# Mutating a minibinder against a Leptospira dihydropteroate synthase family protein

The target was a dihydropteroate synthase type-2 family protein from Leptospira.

Target sequence: MIFDPGMGFFLSPDFQVSFEVLRRIQTLREEFSPMMVSVTKKSFLGNALGGLKVDEREIATVIAELYLSIQNVEYIRTHEPKNLKQALGIWNLLRL

Starting binder: SDDSVFVLSAEVKAGGGKEVTALVLNVPSDNPEESIENFYELVKEEAEEDDDADVSVDVEVEKSDPKLRRKVEKLVEEFLEELEELEQ

Folding the sequences together gives this model.
């Protein structure tokens, strides 16, 4: 069974709650795995950065998705696959 | 463990071709079969939400392990054949 913890407004209108979940995602993954996470262009990312609109969230999205991959989240759902692939490609070279 | 990392992504395009959703898997070298089977189930669920969805799958290899790469490519081929049967 694949767990999806849910992110963003439906979890809480307070963006800090979503970031608390992300900061603790490794702990959650160790208890609820395999896990799928979707953060792509969600409002909590924009709200944290002073109100970015959806089309301004690409960098924040790829950073959050890269962080999740570093934390060993198995499945990432994204609308920006080229950005994530590029970030993972560089990250994997650097962690050697 | 020191392992090869594959990035497997499936892009699911809505019938109009305007919106792309992708599922990305970091393929672990120690148990790729279960991870790829779970990935297939997620892709199938996403594709079934749109009768005209187009699915494409890319396999990217960060380190070369020819045995693992061949196994991953075979599993991907098998589930793409199953997806084609669902659309028929």
């Amino acid at each position: 069974m694949i767990f999806d913890p849910g992110m963003g407004f439906f979890l809480s209108p307070d963006f800090q709650v979503s970031f608390e979940v992300l900061r603790r995602i490794q702990t959650l993954r160790e208890e609820f795995s395999p896990m799928m996470v979707s953060v792509t262009k969600k409002s909590f990312l924009g709200n944290a950065l002073g109100g970015l609109k959806v089309d301004e969230r690409e960098i924040a999205t790829v950073i959050a998705e890269l962080y999740l991959s570093i934390q060993n989240v198995e499945y990432i759902r994204t609308h920006e696959p080229k950005n994530l692939k590029q970030a993972l490609g560089i990250w994997n070279l650097l962690r050697l | 463990s020191d392992d090869s990392v594959f990035v497997l992504s499936a892009e699911v395009k809505a019938g109009g071709g305007k919106e792309v959703t992708a599922l990305v898997l970091n393929v672990p070298s120690d148990n790729p079969e279960e991870s790829i089977e779970n990935f297939y189930e997620l892709v199938k669920e996403e594709a079934e939400e749109d009768d005209d969805a187009d699915v494409s799958v890319d396999v990217e290899v960060e380190k070369s392990d020819p045995k693992l790469r061949r196994k991953v490519e075979k599993l991907v081929e098998e589930f793409l054949e199953e997806l084609e049967e669902l659309e028929q």

All structures and binding changes were predicted by computation, and none was checked by measurement.

## 1. V7E, V24F and N38D

Binder V7 lay against target L88, and N38 against target I2 and Y75. Binder V24 paired its backbone with target I76 and touched L84. Predicted affinity declined from that of the parent, the best design so far, which was kept.

The variant could not be placed reliably on the target. New charges beside hydrophobic residues, or a bulky ring at the strand pairing, could each have been responsible.

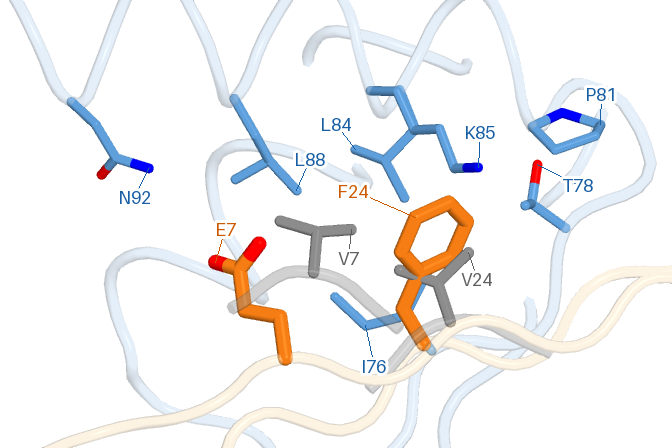
V24F and V7E near target I76, L84 and L88, with old side chains gray, new ones orange and target residues blue. In every panel, a dashed line is a polar contact in that particular model; only those that persist from model to model count as bonds in the text.

## 2. A22L and N26R

Binder A22, in strand 2, paired with the backbone of target T78 and touched P81, while loop residue N26 hydrogen-bonded to target S69. The modelled interaction was essentially unaffected, so the parent stayed.

L22 added contact with target K85, and R26 bonded to target N72 but approached the like-charged R95. Binder V7 and V20 lost their contacts with target L88 and H79, so gains and losses may have cancelled.

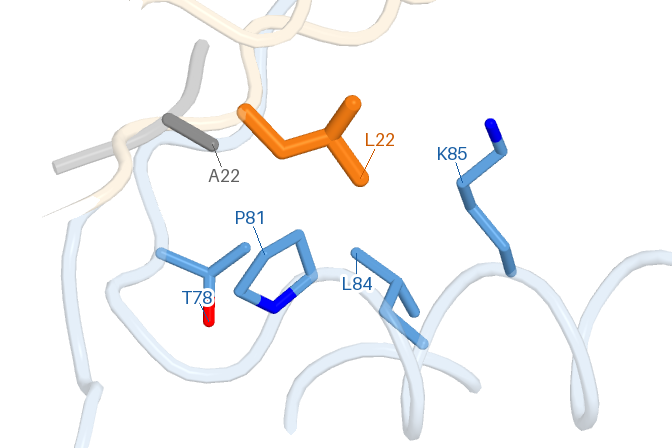
A22L with target T78, P81, L84 and K85.

## 3. E62F and K63R

In binder strand 3, E62 rested on target N92 and K63 on target L96. In silico, affinity improved, and this variant became the parent.

F62 lay over target G89 and L93, R63 kept the L96 contact, and binder N26 gained a hydrogen bond to target N92. Glycine leaves room on a helix surface, which a ring plausibly filled better than glutamate, although neither mutation was tested alone.

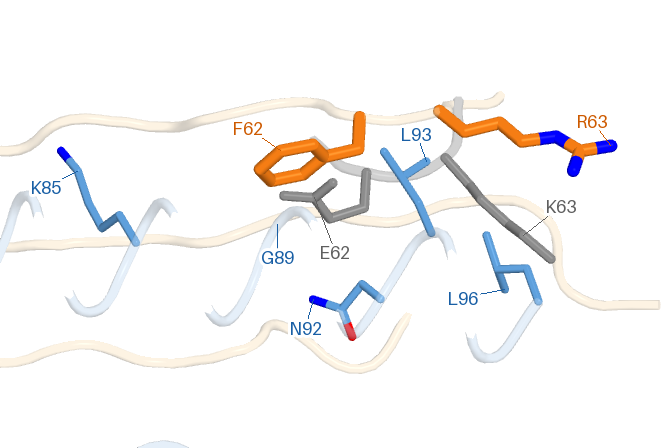
E62F and K63R with target G89, N92, L93 and L96.

## 4. L23A and R63L

Binder L23, in strand 2, leaned on target R77, and R63 on target L96. The pair was predicted to reduce affinity greatly and was discarded.

No dependable binding pose emerged. Alanine may have removed needed bulk from the pairing strand, but the loss of arginine could also have mattered.

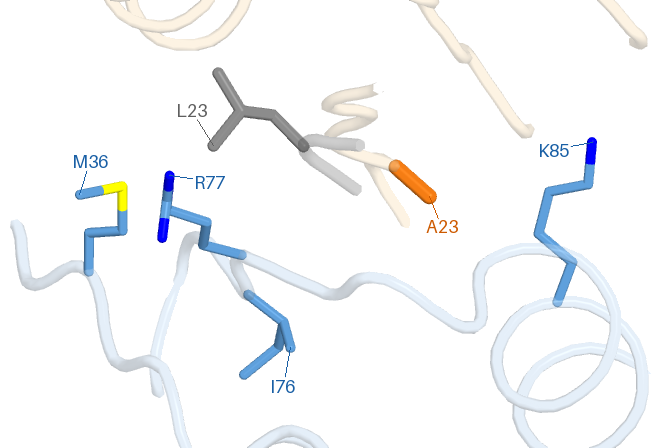
L23A, laid onto the earlier design's pose, with target M36, I76 and R77.

## 5. S4N and L25R

Binder S4, in a loop, had no lasting target contact, while L25 in strand 2 touched target Y75. These mutations were predicted to benefit binding, and both were carried forward.

N4 remained uninvolved. R25 hydrogen-bonded to target N72 and the backbone of S69, despite the nearby positive charge of target R95, while binder V5 left target N92. Arginine's reach and multiple hydrogen-bond donors offered the likelier explanation.

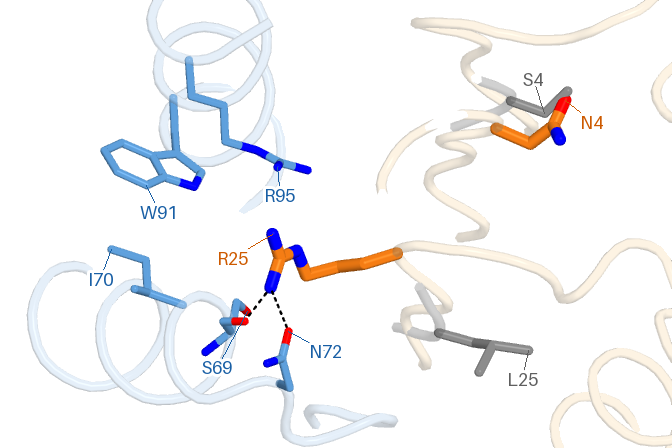
L25R and S4N, with the old binder laid onto the new pose, and target S69, N72 and R95.

## 6. V5A and S35D

Binder V5, in strand 1, now sat against target L96, and S35 in helix 1 made a hydrogen bond involving the backbone with target Y75. Predicted affinity fell below the parent's, and the variant was dropped.

D35 preserved that bond, but A5 only grazed target N92, R95 and L96. Alanine was probably too short to cover this end of the target helix.

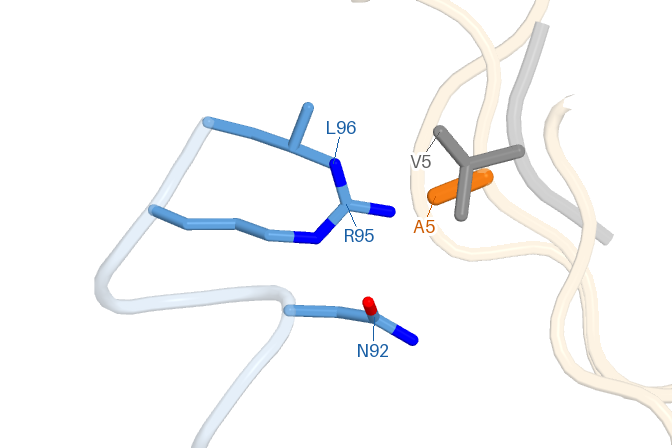
V5A with target N92, R95 and L96.

## 7. V5H and E19N

Binder V5 touched target L96, and E19 in strand 2 had a backbone hydrogen bond with target H79. The computed interaction suffered badly, leaving the parent in place.

H5 touched target N92 and hydrogen-bonded to R95 but gave up L96, and N19 held no stable contact. The new polar bond apparently did not repay these losses.

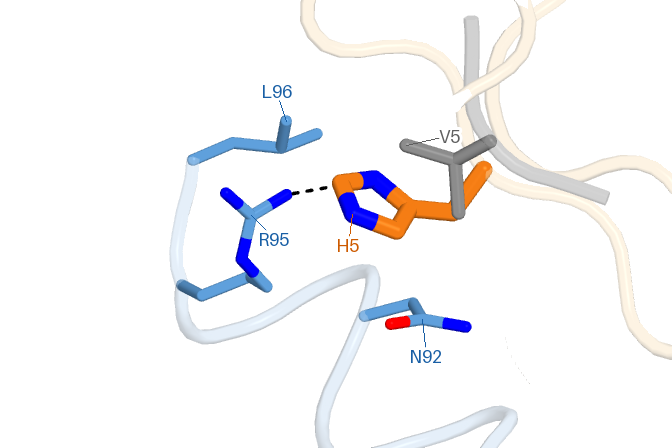
V5H with target N92, R95 and L96.

## 8. E11Y and R63L

Binder E11, in strand 1, lay on target P81, and R63 on target L96. In silico, affinity declined steeply, and neither mutation was kept.

Both new residues retained their partners, but binder V5 lost target L96 and binder S9 lost target K85. These changes hardly explained so large a drop. R63L had now appeared in two poor variants, casting suspicion on it without isolating it.

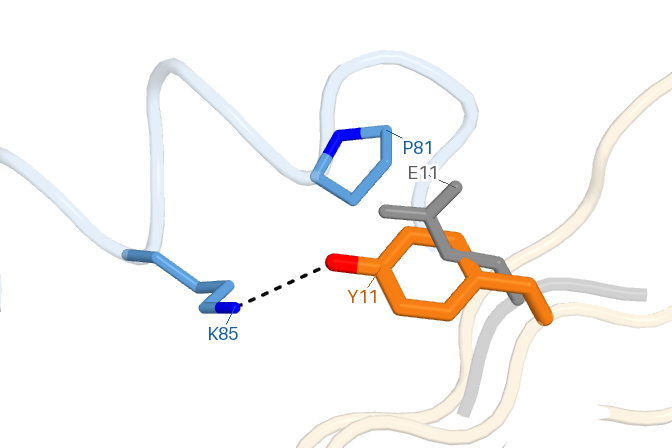
E11Y with target P81 and K85.

## 9. S35K and N38S

In binder helix 1, S35 had its backbone hydrogen bond with target Y75, while N38 only brushed target I2, P34 and Y75. The prediction was a strong reduction in affinity, so the parent remained.

K35 and S38 each made just marginal contact with Y75. Losing the bond at position 35 may have loosened the helix, despite new contacts from binder R25 to target E74 and binder E19 to target H79.

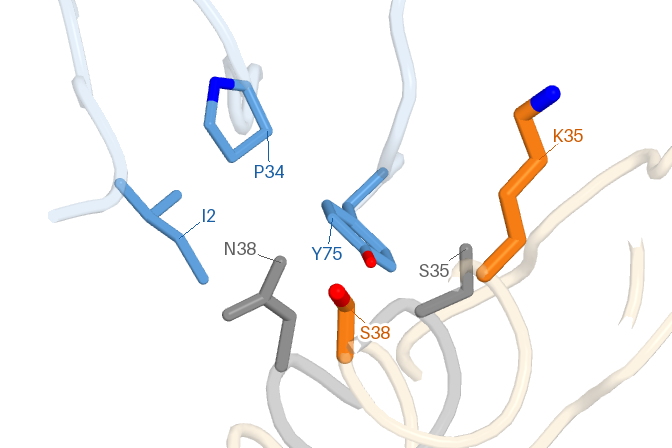
N38S and S35K with target I2, P34 and Y75.

## 10. L23E and E49D

In this parent's model, binder L23 rested on target L84, while E49 in helix 1 had no persistent contact. The mutations were predicted to be highly detrimental and were rejected.

D49 stayed out of the interface. E23 hydrogen-bonded to target S69 and lay against L88, while binder S9 and E11 lost target K85 and P81. A charge at a hydrophobic position seemed to have shifted the binder along the target.

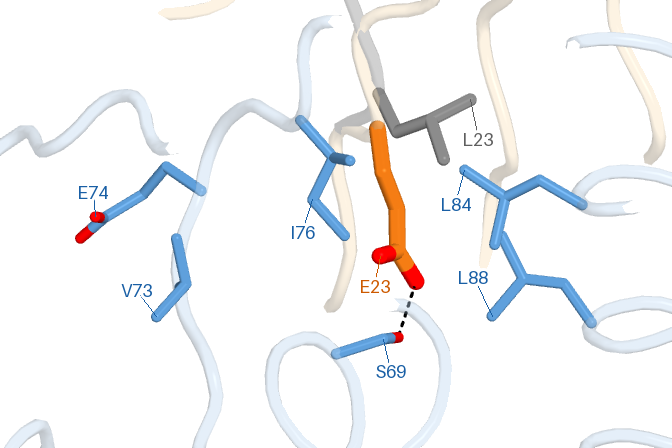
L23E with target S69, L84 and L88.

## 11. V5M and R25L

Binder V5 contacted target L96, and R25 hydrogen-bonded to target S69 and N72. Predicted affinity dropped, so the parent was retained.

M5 touched target N92 instead of L96, and L25 returned to target Y75 without arginine's hydrogen bonds. This supported a role for R25, though V5M confounded the comparison.

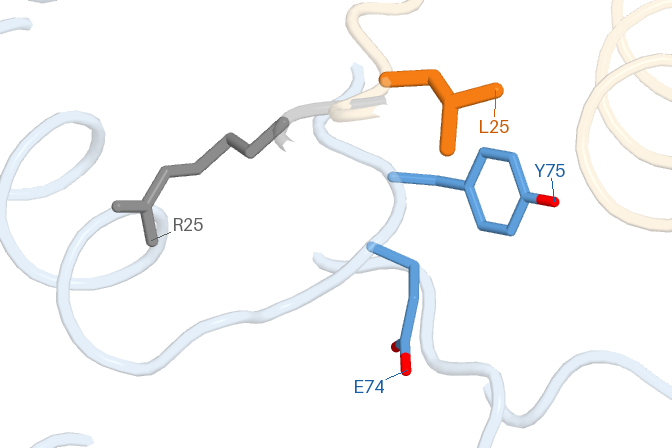
R25L, with the old binder laid onto the new pose, and target E74 and Y75.

## 12. A22L and L42M

Binder A22 now scarcely reached target I76, while L42 in helix 1 nestled against target I2, M36 and Y75. The modelled interaction suffered, and the variant was set aside.

L22 paired with the backbone of target T78 and touched P81, and M42 kept leucine's partners. Binder S9 lost target K85, but the contacts gave no clear reason for the decline.

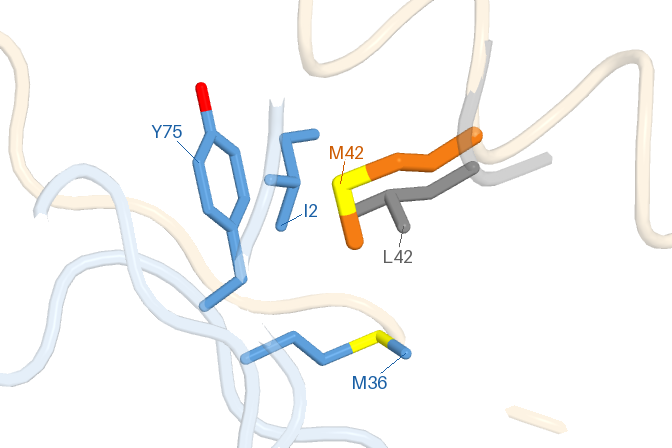
L42M with target I2, M36 and Y75.

## 13. R25K and F62L

Binder R25 bonded to target S69 and N72, and F62 covered target G89 and N92. In silico, affinity fell far below that of the parent, which stayed.

K25 found no stable partner, L62 kept only G89, and strand 1 contacts rearranged. Positive charge alone apparently could not replace arginine's hydrogen bonding, and the smaller leucine may have added to the loss.

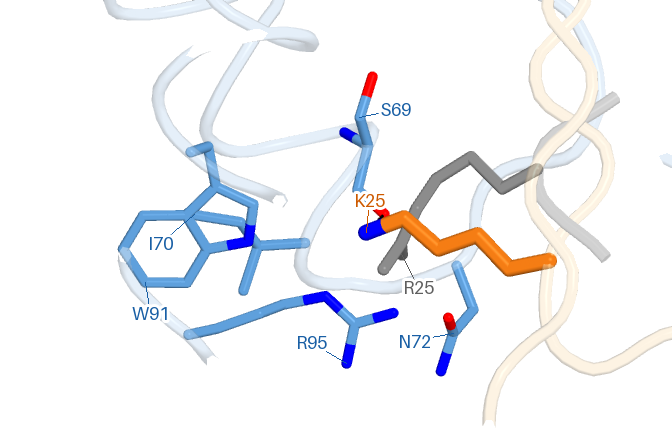
R25K with target S69, N72 and R95.

## 14. V5M and F39L

Binder V5 touched target L96, and F39 in helix 1 touched target Y75. This pair was predicted to enhance affinity and defined the new parent.

M5 spanned target N92, R95 and L96. L39 stayed on Y75, while binder R25 gained contact with target E74 and a hydrogen bond to Y75, perhaps because leucine left more room. Since V5M had also appeared in the declining variant 11, any benefit from it seemed to depend on context.

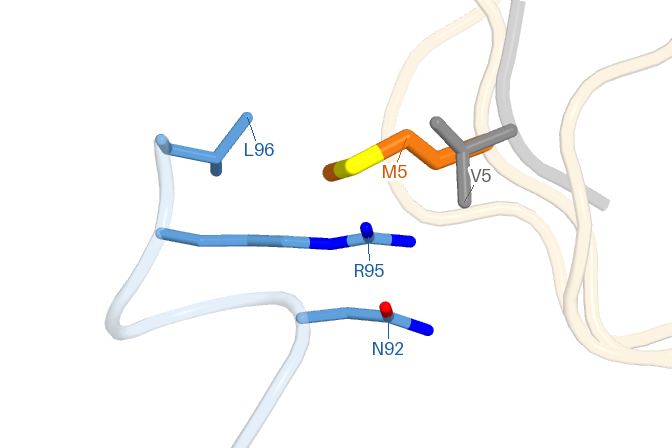
V5M with target N92, R95 and L96.

## 15. D2N, S9T and L23F

Binder D2, in a loop, had no regular partner. S9 in strand 1 touched target K85, and L23 now lay on target R77. Together the mutations were predicted to be beneficial, and all were carried forward.

N2 stayed uninvolved, and T9 and F23 kept the same partners. Threonine favors strands, and an aromatic ring can stack on arginine, but the contacts did not reveal which mutation helped.

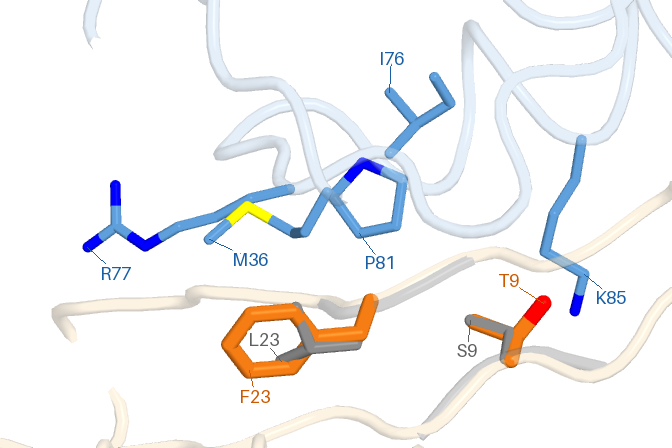
L23F and S9T with target R77, P81 and K85.

## 16. N26K and E85A

Binder N26 hydrogen-bonded to target S69 and N92 and touched L88, whereas binder E85 in helix 2 had no lasting contact. Predicted affinity declined, and the parent was kept.

A85 remained outside the interface. K26 bonded to target N72 and the S69 backbone but abandoned N92 and L88. Binder V7 also lost L88, and binder V27 lost target N72 and E74, suggesting that lysine unsettled its neighborhood.

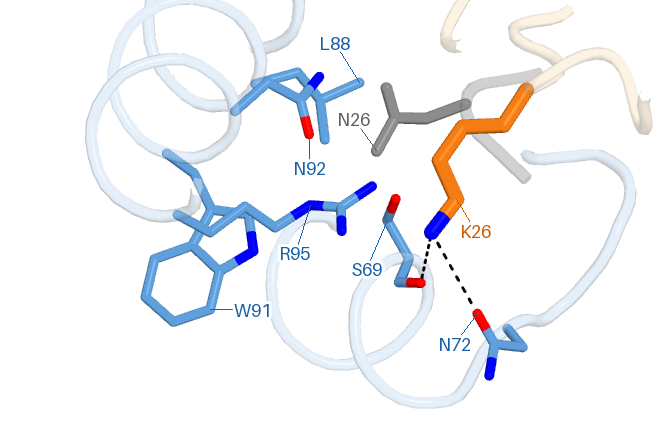
N26K with target S69, N72, L88 and N92.

## 17. E19P and N26K

Binder E19 now lacked a stable contact, while N26 linked target S69, L88 and N92. The computed interaction suffered severely, so the variant was dropped.

P19 only grazed target H79, and K26 again bonded to S69 and N72. Binder M5 lost target L96, V7 lost target L88, and R25 lost its bond to target Y75. Proline, lacking a backbone NH, may have deepened the decline by disturbing strand 2.

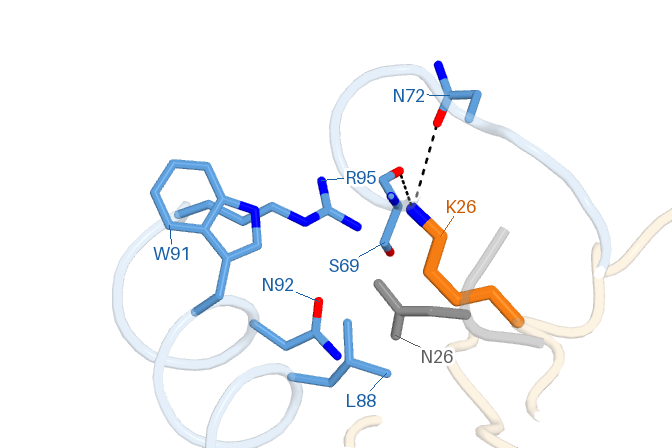
N26K beside target S69, N72, N92 and R95.

## 18. N26K, S29A and K44R

Binder N26 had the same partners, while S29 in the loop and K44 in helix 1 had no enduring ones. In silico, affinity declined sharply, and the parent stood.

A29 and R44 stayed uninvolved. K26 bonded to the backbone of target S69 but approached the positive R95, and binder M5 and V7 lost target R95, L96 and L88. Lysine was the likely common cause in variants 16 to 18. Charge alone was an incomplete explanation, since variant 2 had tolerated arginine here in an earlier parent.

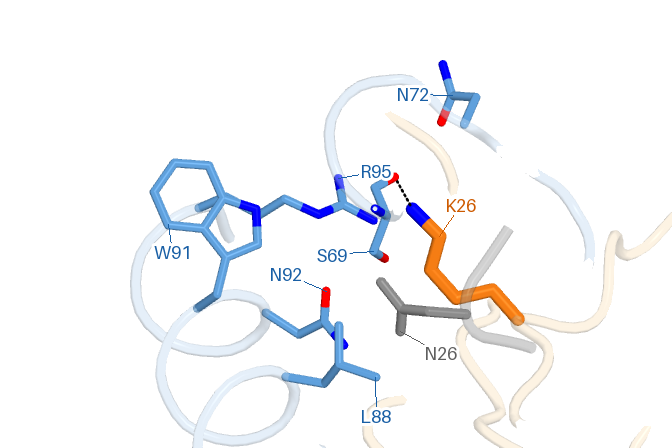
N26K among target S69, L88, N92 and R95.

## The final design and what the target favored

Variant 15 was the best overall, with a confidently modelled interface and predicted binding far better than the start's. It carried D2N, S4N, V5M, S9T, L23F, L25R, F39L, E62F and K63R.

Final binder: SNDNMFVLTAEVKAGGGKEVTAFVRNVPSDNPEESIENLYELVKEEAEEDDDADVSVDVEVFRSDPKLRRKVEKLVEEFLEELEELEQ

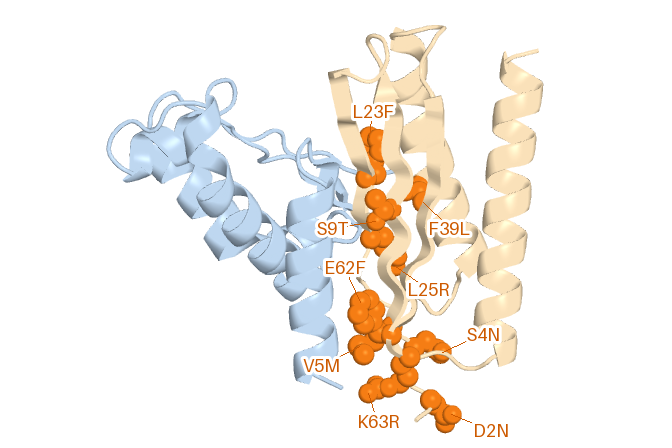
The final complex, with the target pale blue, the binder pale orange and side chains that differ from the start as orange spheres.

Because mutations came in groups, the preferences at individual positions remained inferences. The predictions favored a binder strand paired with the target's edge, with A22 and V24 bonded to the backbones of target T78 and I76. They favored a large hydrophobic residue at binder position 23 against target R77, arginine at 25 near target E74 and Y75, and asparagine at 26 bridging target S69 and N92.

Along the target helix, they favored nonpolar cover: binder V7 on L88, M5 across N92, R95 and L96, and F62 over G89 and L93, with the long R63 side chain on L96. On the other flank, binder S35, N38, L39 and L42 surrounded target Y75. Salt bridges from binder E46 to target R77 and binder D58 to target K85 were present in both the starting and final designs but were never tested by mutation.

The predictions disfavored variants with alanine or histidine at binder position 5, alanine or glutamate at 23, leucine or lysine at 25, lysine at 26, or leucine at 62 or 63. New contacts often failed to pay when established ones nearby were lost.